# Nanobody variants against a VCBS repeat-containing protein

The target is a VCBS repeat-containing protein from Flavobacteriaceae.

Target sequence: MVDSKTSKKTLGFQEKQNSVVQDLQGFIPEGYAIIRSGGKFNKVKADLNTDGIYDYVVLLSNGMESKDYADATRVTLAIFEGQTDGTFKLKNQTGNLTYAFIYTAVEQRLKVINNTVIILRHQSMRHDYELKFKYEADYDDYMLIGSDYNNYGNAMHIGAGNVSTNFVFGVRNETIDYIKTTYLNTVLQPISVVNADNVYDLISD

Starting nanobody, with each chain numbered sequentially: QLQLVESGGGLVQAGGSMRLSCAASRNIEYLVPGWHRQAPGKQRELVAKITRVQIYYADSVKGRFTISRDNTKNTVYLQMNSLKVEDTAVYYCAAYDRRIDLDYWGQGTQVTVSS

All structures and outcomes here are inferred from computational predictions of the interface, not measured.

## 1. I100Y+D103I

Consider I100Y+D103I, which is predicted to worsen binding. In the starting CDR3, I100 rests against target Y99 and Y103, while D103 forms a salt bridge with target R126 and touches M156. Isoleucine cannot keep that charge pair, a plausible cost, but the variant has no reliable pose from which to read new contacts.

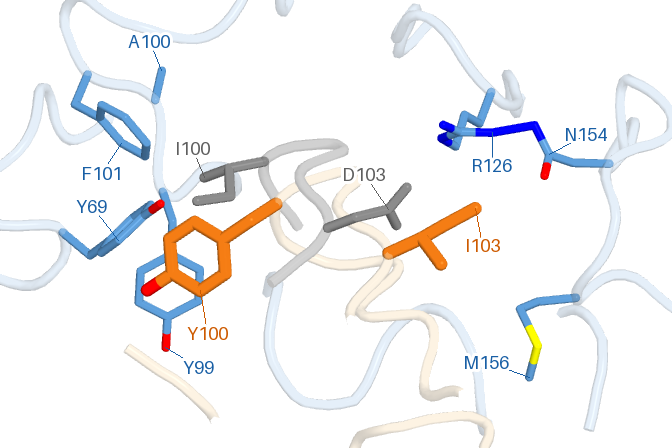
I100Y+D103I near target Y99, R126 and M156, with old side chains gray, new ones orange and target residues blue. Each close-up shows one of several predicted models, with close polar atoms joined by dashes; the text goes by what most predictions agree on, which may be fewer bonds.

## 2. R26L+Y96V+R98K+L102I

Carrying R26L+Y96V+R98K+L102I, the nanobody is modelled to bind more loosely than the start. In CDR3, Y96 hydrogen-bonds to target H127, and R98 lies against target Y200 while pairing with D205. Valine has no hydroxyl, and lysine keeps the charge without arginine's flat head. Binder R26 and L102 have no stable contacts. The variant's placement is uncertain, so the cause stays open.

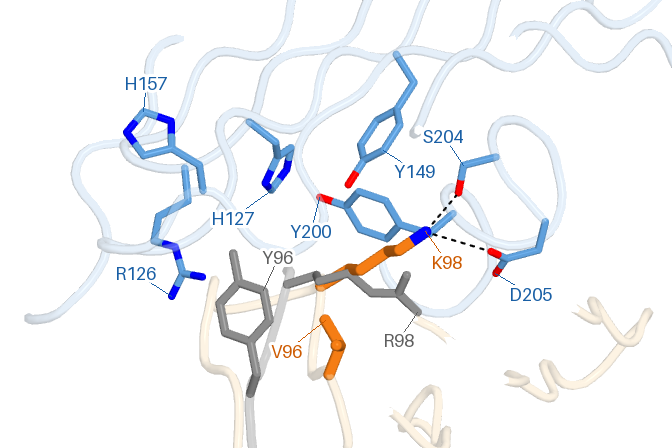
R98K and Y96V near target H127, Y200 and D205.

## 3. R99I+I100Y+D101L+D103Y

With R99I+I100Y+D101L+D103Y in place, the target is predicted to be engaged less well than by the start. Three CDR3 charges disappear: R99, paired with target D197; D101, hydrogen-bonded to target S124 and the M125 and R126 backbone; and D103, paired with target R126. No dependable pose emerges, but largely hydrophobic replacements probably suit these polar partners poorly.

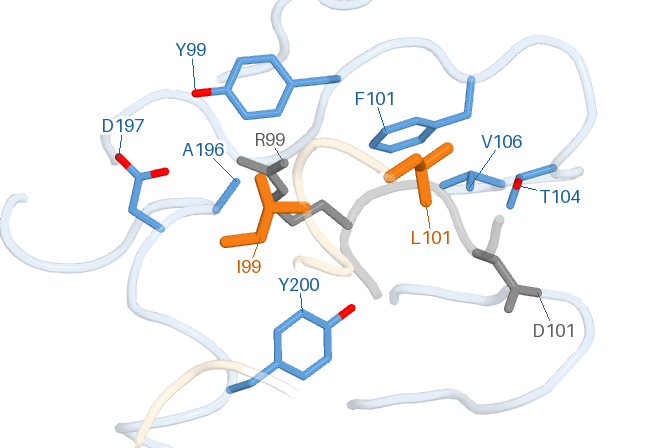
R99I and D101L with target Y99, T104 and D197.

## 4. T51I+V53L+Q54L+Y96R

For T51I+V53L+Q54L+Y96R, computed binding deteriorates relative to the start. In CDR2, V53 contacts target D205, which T51 and Q54 only graze. The mutations put more hydrocarbon beside this acid and a positive charge where Y96 meets target R126. Either could be unfavorable, though the new arrangement is unresolved.

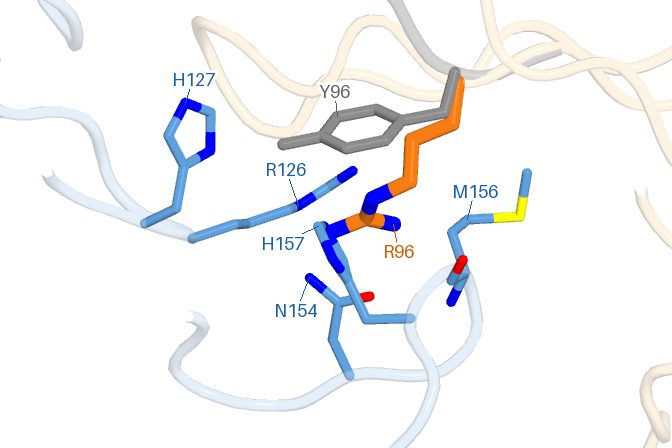
Y96R, laid onto the earlier design's pose, near target R126, H127 and M156.

## 5. R26M+K49T+Y56V+D97Y

Predicted binding after R26M+K49T+Y56V+D97Y is worse than that of the start. K49 in CDR2 only brushes target H157 and I158, and the other three residues make no lasting contact. The variant cannot be placed reliably, and the contacts do not explain the decline.

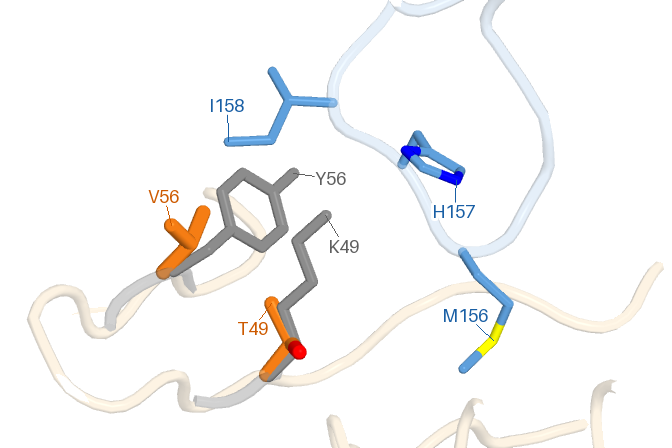
K49T and Y56V, laid onto the earlier design's pose, near target M156, H157 and I158.

## 6. R26L+R52Y+Q54N+R99N

One would expect R26L+R52Y+Q54N+R99N to bind more weakly than the start. R52 in CDR2 and R99 in CDR3 form salt bridges with target D201 and D197, respectively, which neutral tyrosine and asparagine cannot reproduce. Binder R26 and Q54 make little or no contact, so the lost pairs are a likely cause, although the new pose is uncertain.

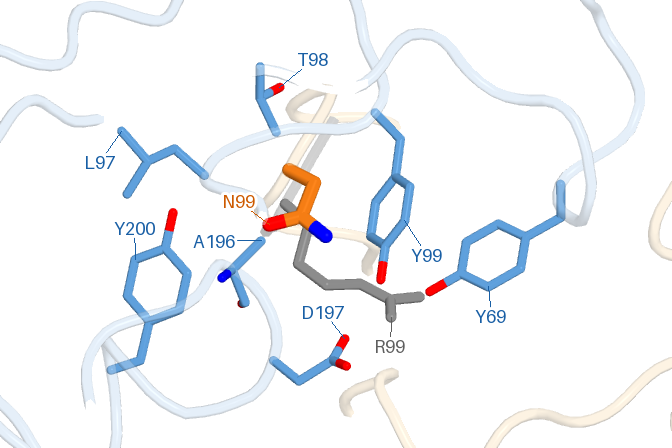
R99N, laid onto the earlier design's pose, near target Y99, A196 and D197.

## 7. R52T+Y96F+R98Q+R99K

Consider R52T+Y96F+R98Q+R99K, which is computed to weaken binding, leaving the start as the best design so far. Threonine and glutamine remove the charges facing target D201 and D205, phenylalanine lacks tyrosine's hydrogen-bonding hydroxyl near target H127, and lysine reshapes the charge facing target D197. Poorer pairing with the acids is plausible, with no trustworthy pose to confirm it.

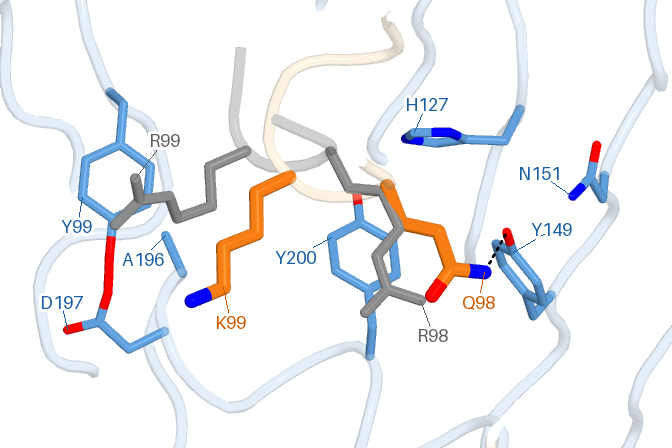
R99K and R98Q near target Y99, D197 and Y200.

## 8. Q54R+A94G+Y96D+D101G

Carrying Q54R+A94G+Y96D+D101G, the nanobody is predicted to bind more tightly than the start and becomes the best design so far. Where Q54 only grazes target D205, R54 rests against it and reaches target E174 for a salt bridge, despite the like charge of target K180 nearby. The backbone of binder R98 also gains a hydrogen bond to target H127.

There are losses too. Binder positions 94 and 105 leave target M156, D96 keeps none of the tyrosine's contacts, and G101 gives up the hydrogen bonds around target S124. The new salt bridge may outweigh these, but no mutation can be credited alone.

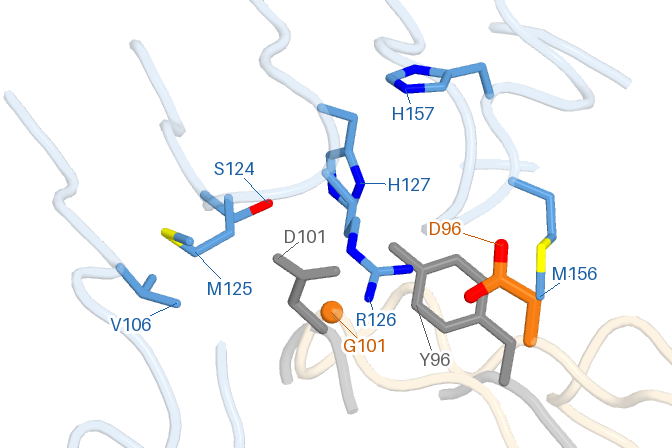
D101G and Y96D near target S124, R126 and H127.

## 9. R99S+G101D

With R99S+G101D in place, modelled engagement is worse than for the best design so far. D101 recovers its hydrogen bonds to the target's S124 to R126 loop, and binder W105 returns to target M156. However, the short S99 reaches only target Y99, losing A196 and the D197 salt bridge, and binder R98 loses its bond to target H127. These losses appear to outweigh the gains.

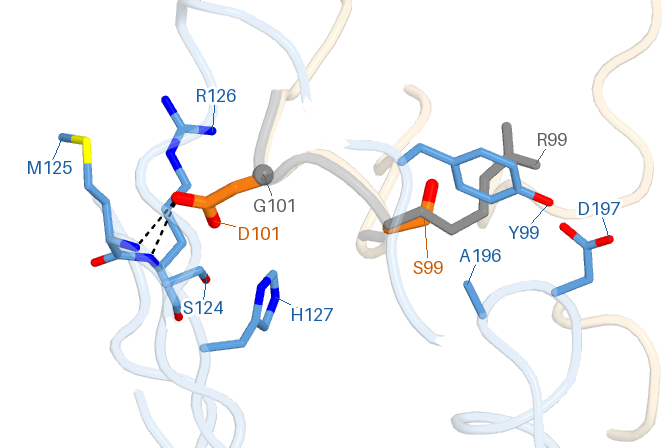
R99S+G101D near target Y99, S124, R126 and D197.

## 10. T51S+R99S

For T51S+R99S, predicted binding deteriorates sharply versus the best design so far. In that design, T51 both hydrogen-bonds to and leans on target D205. Serine retains the hydroxyl but drops the methyl group, while R99S again removes the partner of target D197. Weakening CDR2 and CDR3 together may explain why no convincing pose remains.

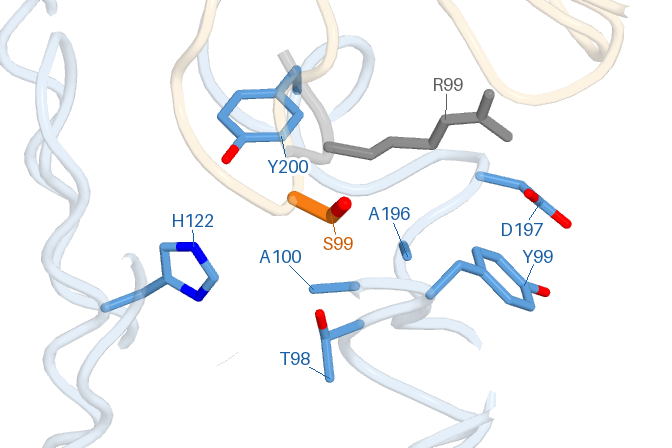
R99S near target Y99, A196 and D197.

## 11. R99P+G101D

Computed binding after R99P+G101D is worse than that of the best design so far. Proline cannot pair with target D197, and it constrains the CDR3 backbone. Aspartate could offer target R126 more than glycine's faint touch, but the pose is too uncertain to tell.

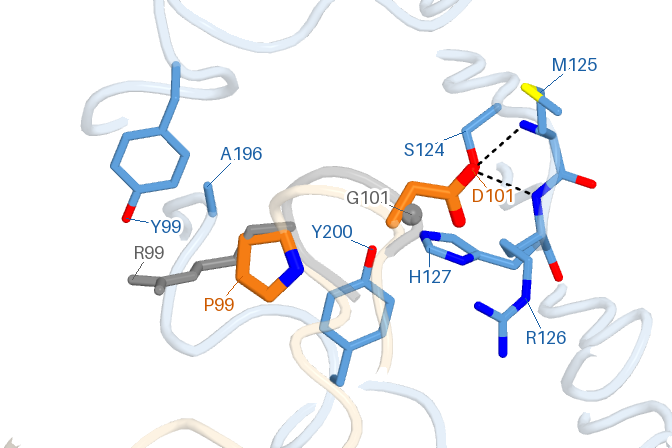
R99P+G101D near target Y99, S124 and R126.

## 12. Y30Q+T51A+V53R+R54E

One would expect Y30Q+T51A+V53R+R54E to bind far more weakly than the best design so far. Binder Y30 in CDR1 lies against target D197, while T51 and V53 flank target D205. Alanine removes a hydrogen-bonding group there, and R54E puts an acid opposite target E174 in place of a salt bridge. Repulsion is a reasonable inference, though the variant is not placed reliably.

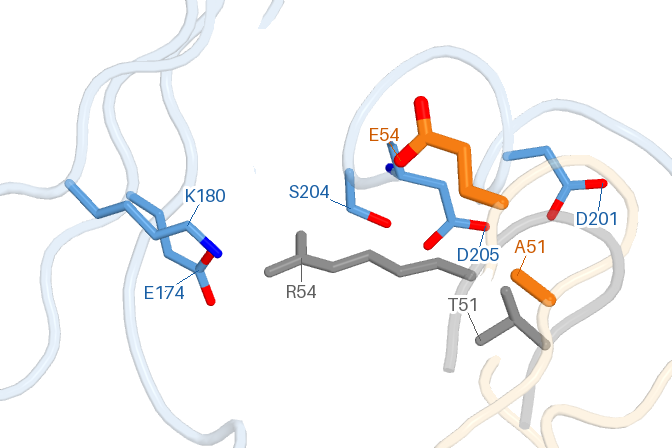
R54E and T51A near target E174, K180 and D205.

## 13. R52F+G101P

Consider R52F+G101P, which is predicted to bind much worse than the best design so far. Phenylalanine cannot replace the salt bridge from R52 to D201 on the target's helix, and proline stiffens a flexible CDR3 position beside target R126. Either may contribute, and the new contacts are unresolved.

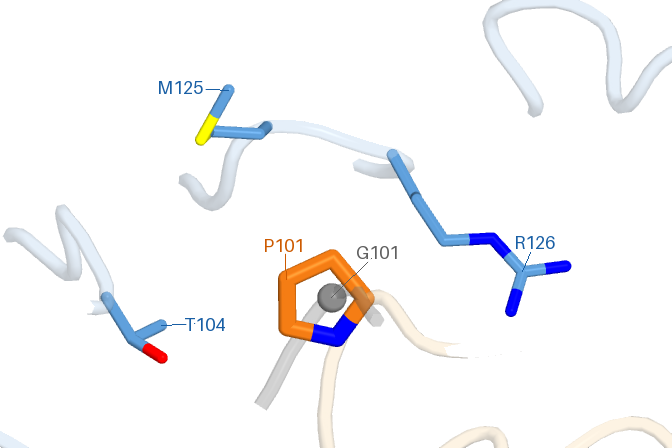
G101P near target T104, M125 and R126.

## 14. R52G+R98S+R99Y+L102I

Carrying R52G+R98S+R99Y+L102I, the nanobody is modelled to bind far more loosely than the best design so far. The arginines paired with target D201, D205 and D197 all go at once, whereas L102 only skims target Y103. No clear pose survives, probably because this acidic surface loses so much complementary charge.

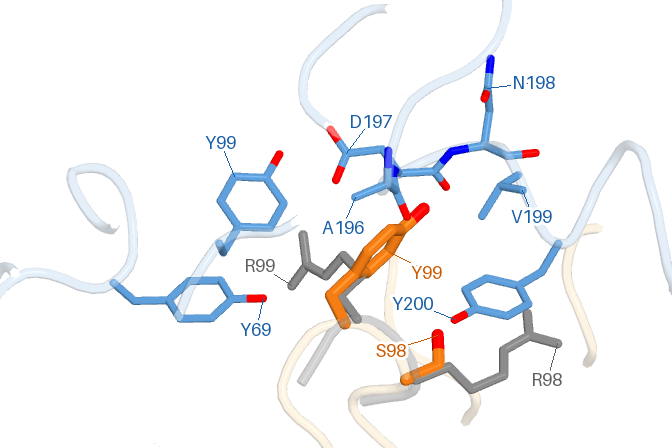
R99Y and R98S, laid onto the earlier design's pose, near target Y99, D197 and Y200.

## 15. P33M+G101D

With P33M+G101D in place, predicted engagement is far better than for the best design so far, and both mutations are carried forward. Unlike glycine, D101 hydrogen-bonds to target S124 and the M125 backbone and forms a salt bridge with R126. This time binder R99 is retained alongside it.

The pose also shifts. Binder K49 and R54 gain salt bridges to target D177 and framework H36 meets target M156, while binder R98 loses its bond to target H127. Neither proline nor methionine at CDR1 position 33 makes a stable target contact. Removing the proline may let the nanobody settle differently, but its effect is not isolated.

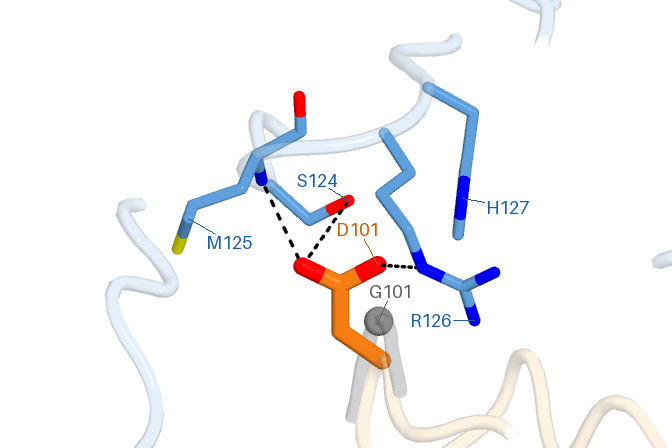
G101D near target S124, M125, R126 and H127.

## 16. K49M+R52Y+I100T+Y104R

For K49M+R52Y+I100T+Y104R, computed binding falls far below the best design so far. The CDR2 mutations remove the charges paired with target D177 and D201, and threonine offers less hydrophobic surface than I100 to target Y99. Binder Y104 has no consistent contact. The missing salt bridges are likely contributors, though the pose is uncertain.

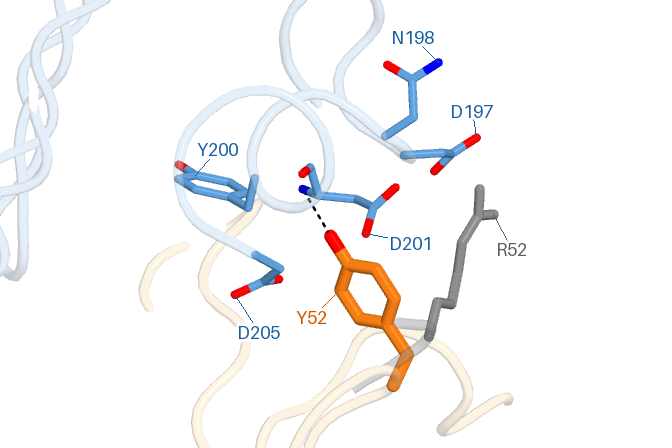
R52Y near target D197, D201 and D205.

## 17. D96S+R98Y+I100W+D103Q

Predicted binding after D96S+R98Y+I100W+D103Q is far worse than that of the best design so far. There, D96 and D103 both pair with target R126, and R98 pairs with target D205. All three become neutral, while tryptophan adds bulk beside target Y99. Lost charge pairing probably matters, but no dependable structure shows it.

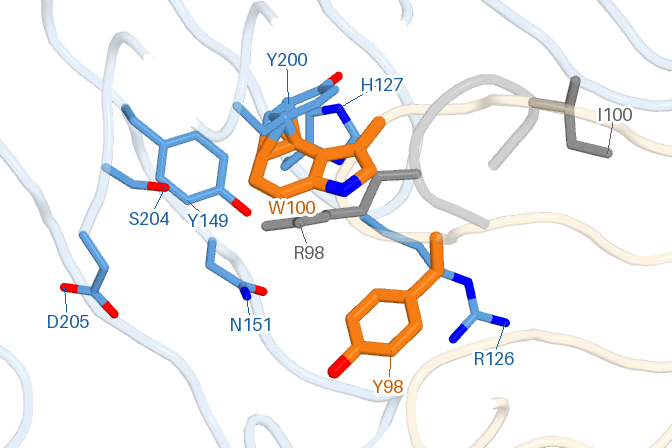
R98Y and I100W with target R126, Y200 and D205.

## The overall best design and what the target favors

Variant 15 is the overall best, with far better predicted binding than the start and a moderately confident interface. It carries P33M+Q54R+A94G+Y96D, position 101 having returned to aspartate.

Final sequence: QLQLVESGGGLVQAGGSMRLSCAASRNIEYLVMGWHRQAPGKQRELVAKITRVRIYYADSVKGRFTISRDNTKNTVYLQMNSLKVEDTAVYYCGADDRRIDLDYWGQGTQVTVSS

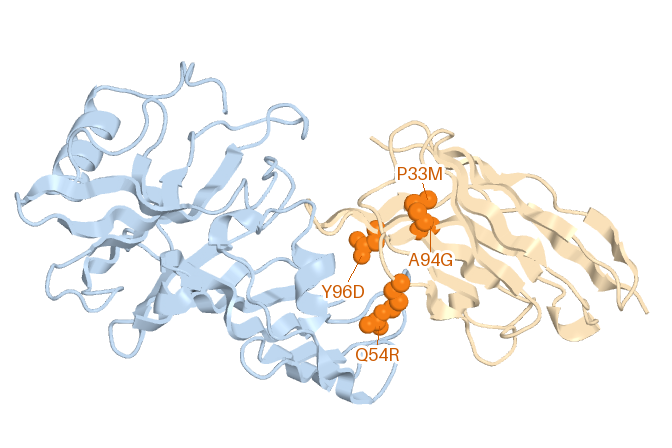
The whole final complex, with the target pale blue, the binder pale orange and side chains that differ from the start as orange spheres.

The predictions favor matching charges on two parts of the target, although mutations always come in groups, so individual roles remain inferences. The target's acids call for positive binder side chains: R99 for D197, R52 for D201, R98 for D205, R54 for E174 and D177, and K49 for D177. The target loop around R126 calls for acids, supplied by binder D96, D101 and D103.

Around these pairs, the favored design keeps compact T51 and V53 against target D205 and aliphatic I100 against target Y99. Rings add further packing: binder Y30 on target D197, binder Y56 on target I158 and Y178, and framework H36 and W105 on target M156.

The predictions argue against replacing binder R52, R98 or R99, since every variant that does so fares worse, even those using lysine. They also disfavor combinations that neutralize binder D103, enlarge I100 to an aromatic residue, or place an acid opposite target E174.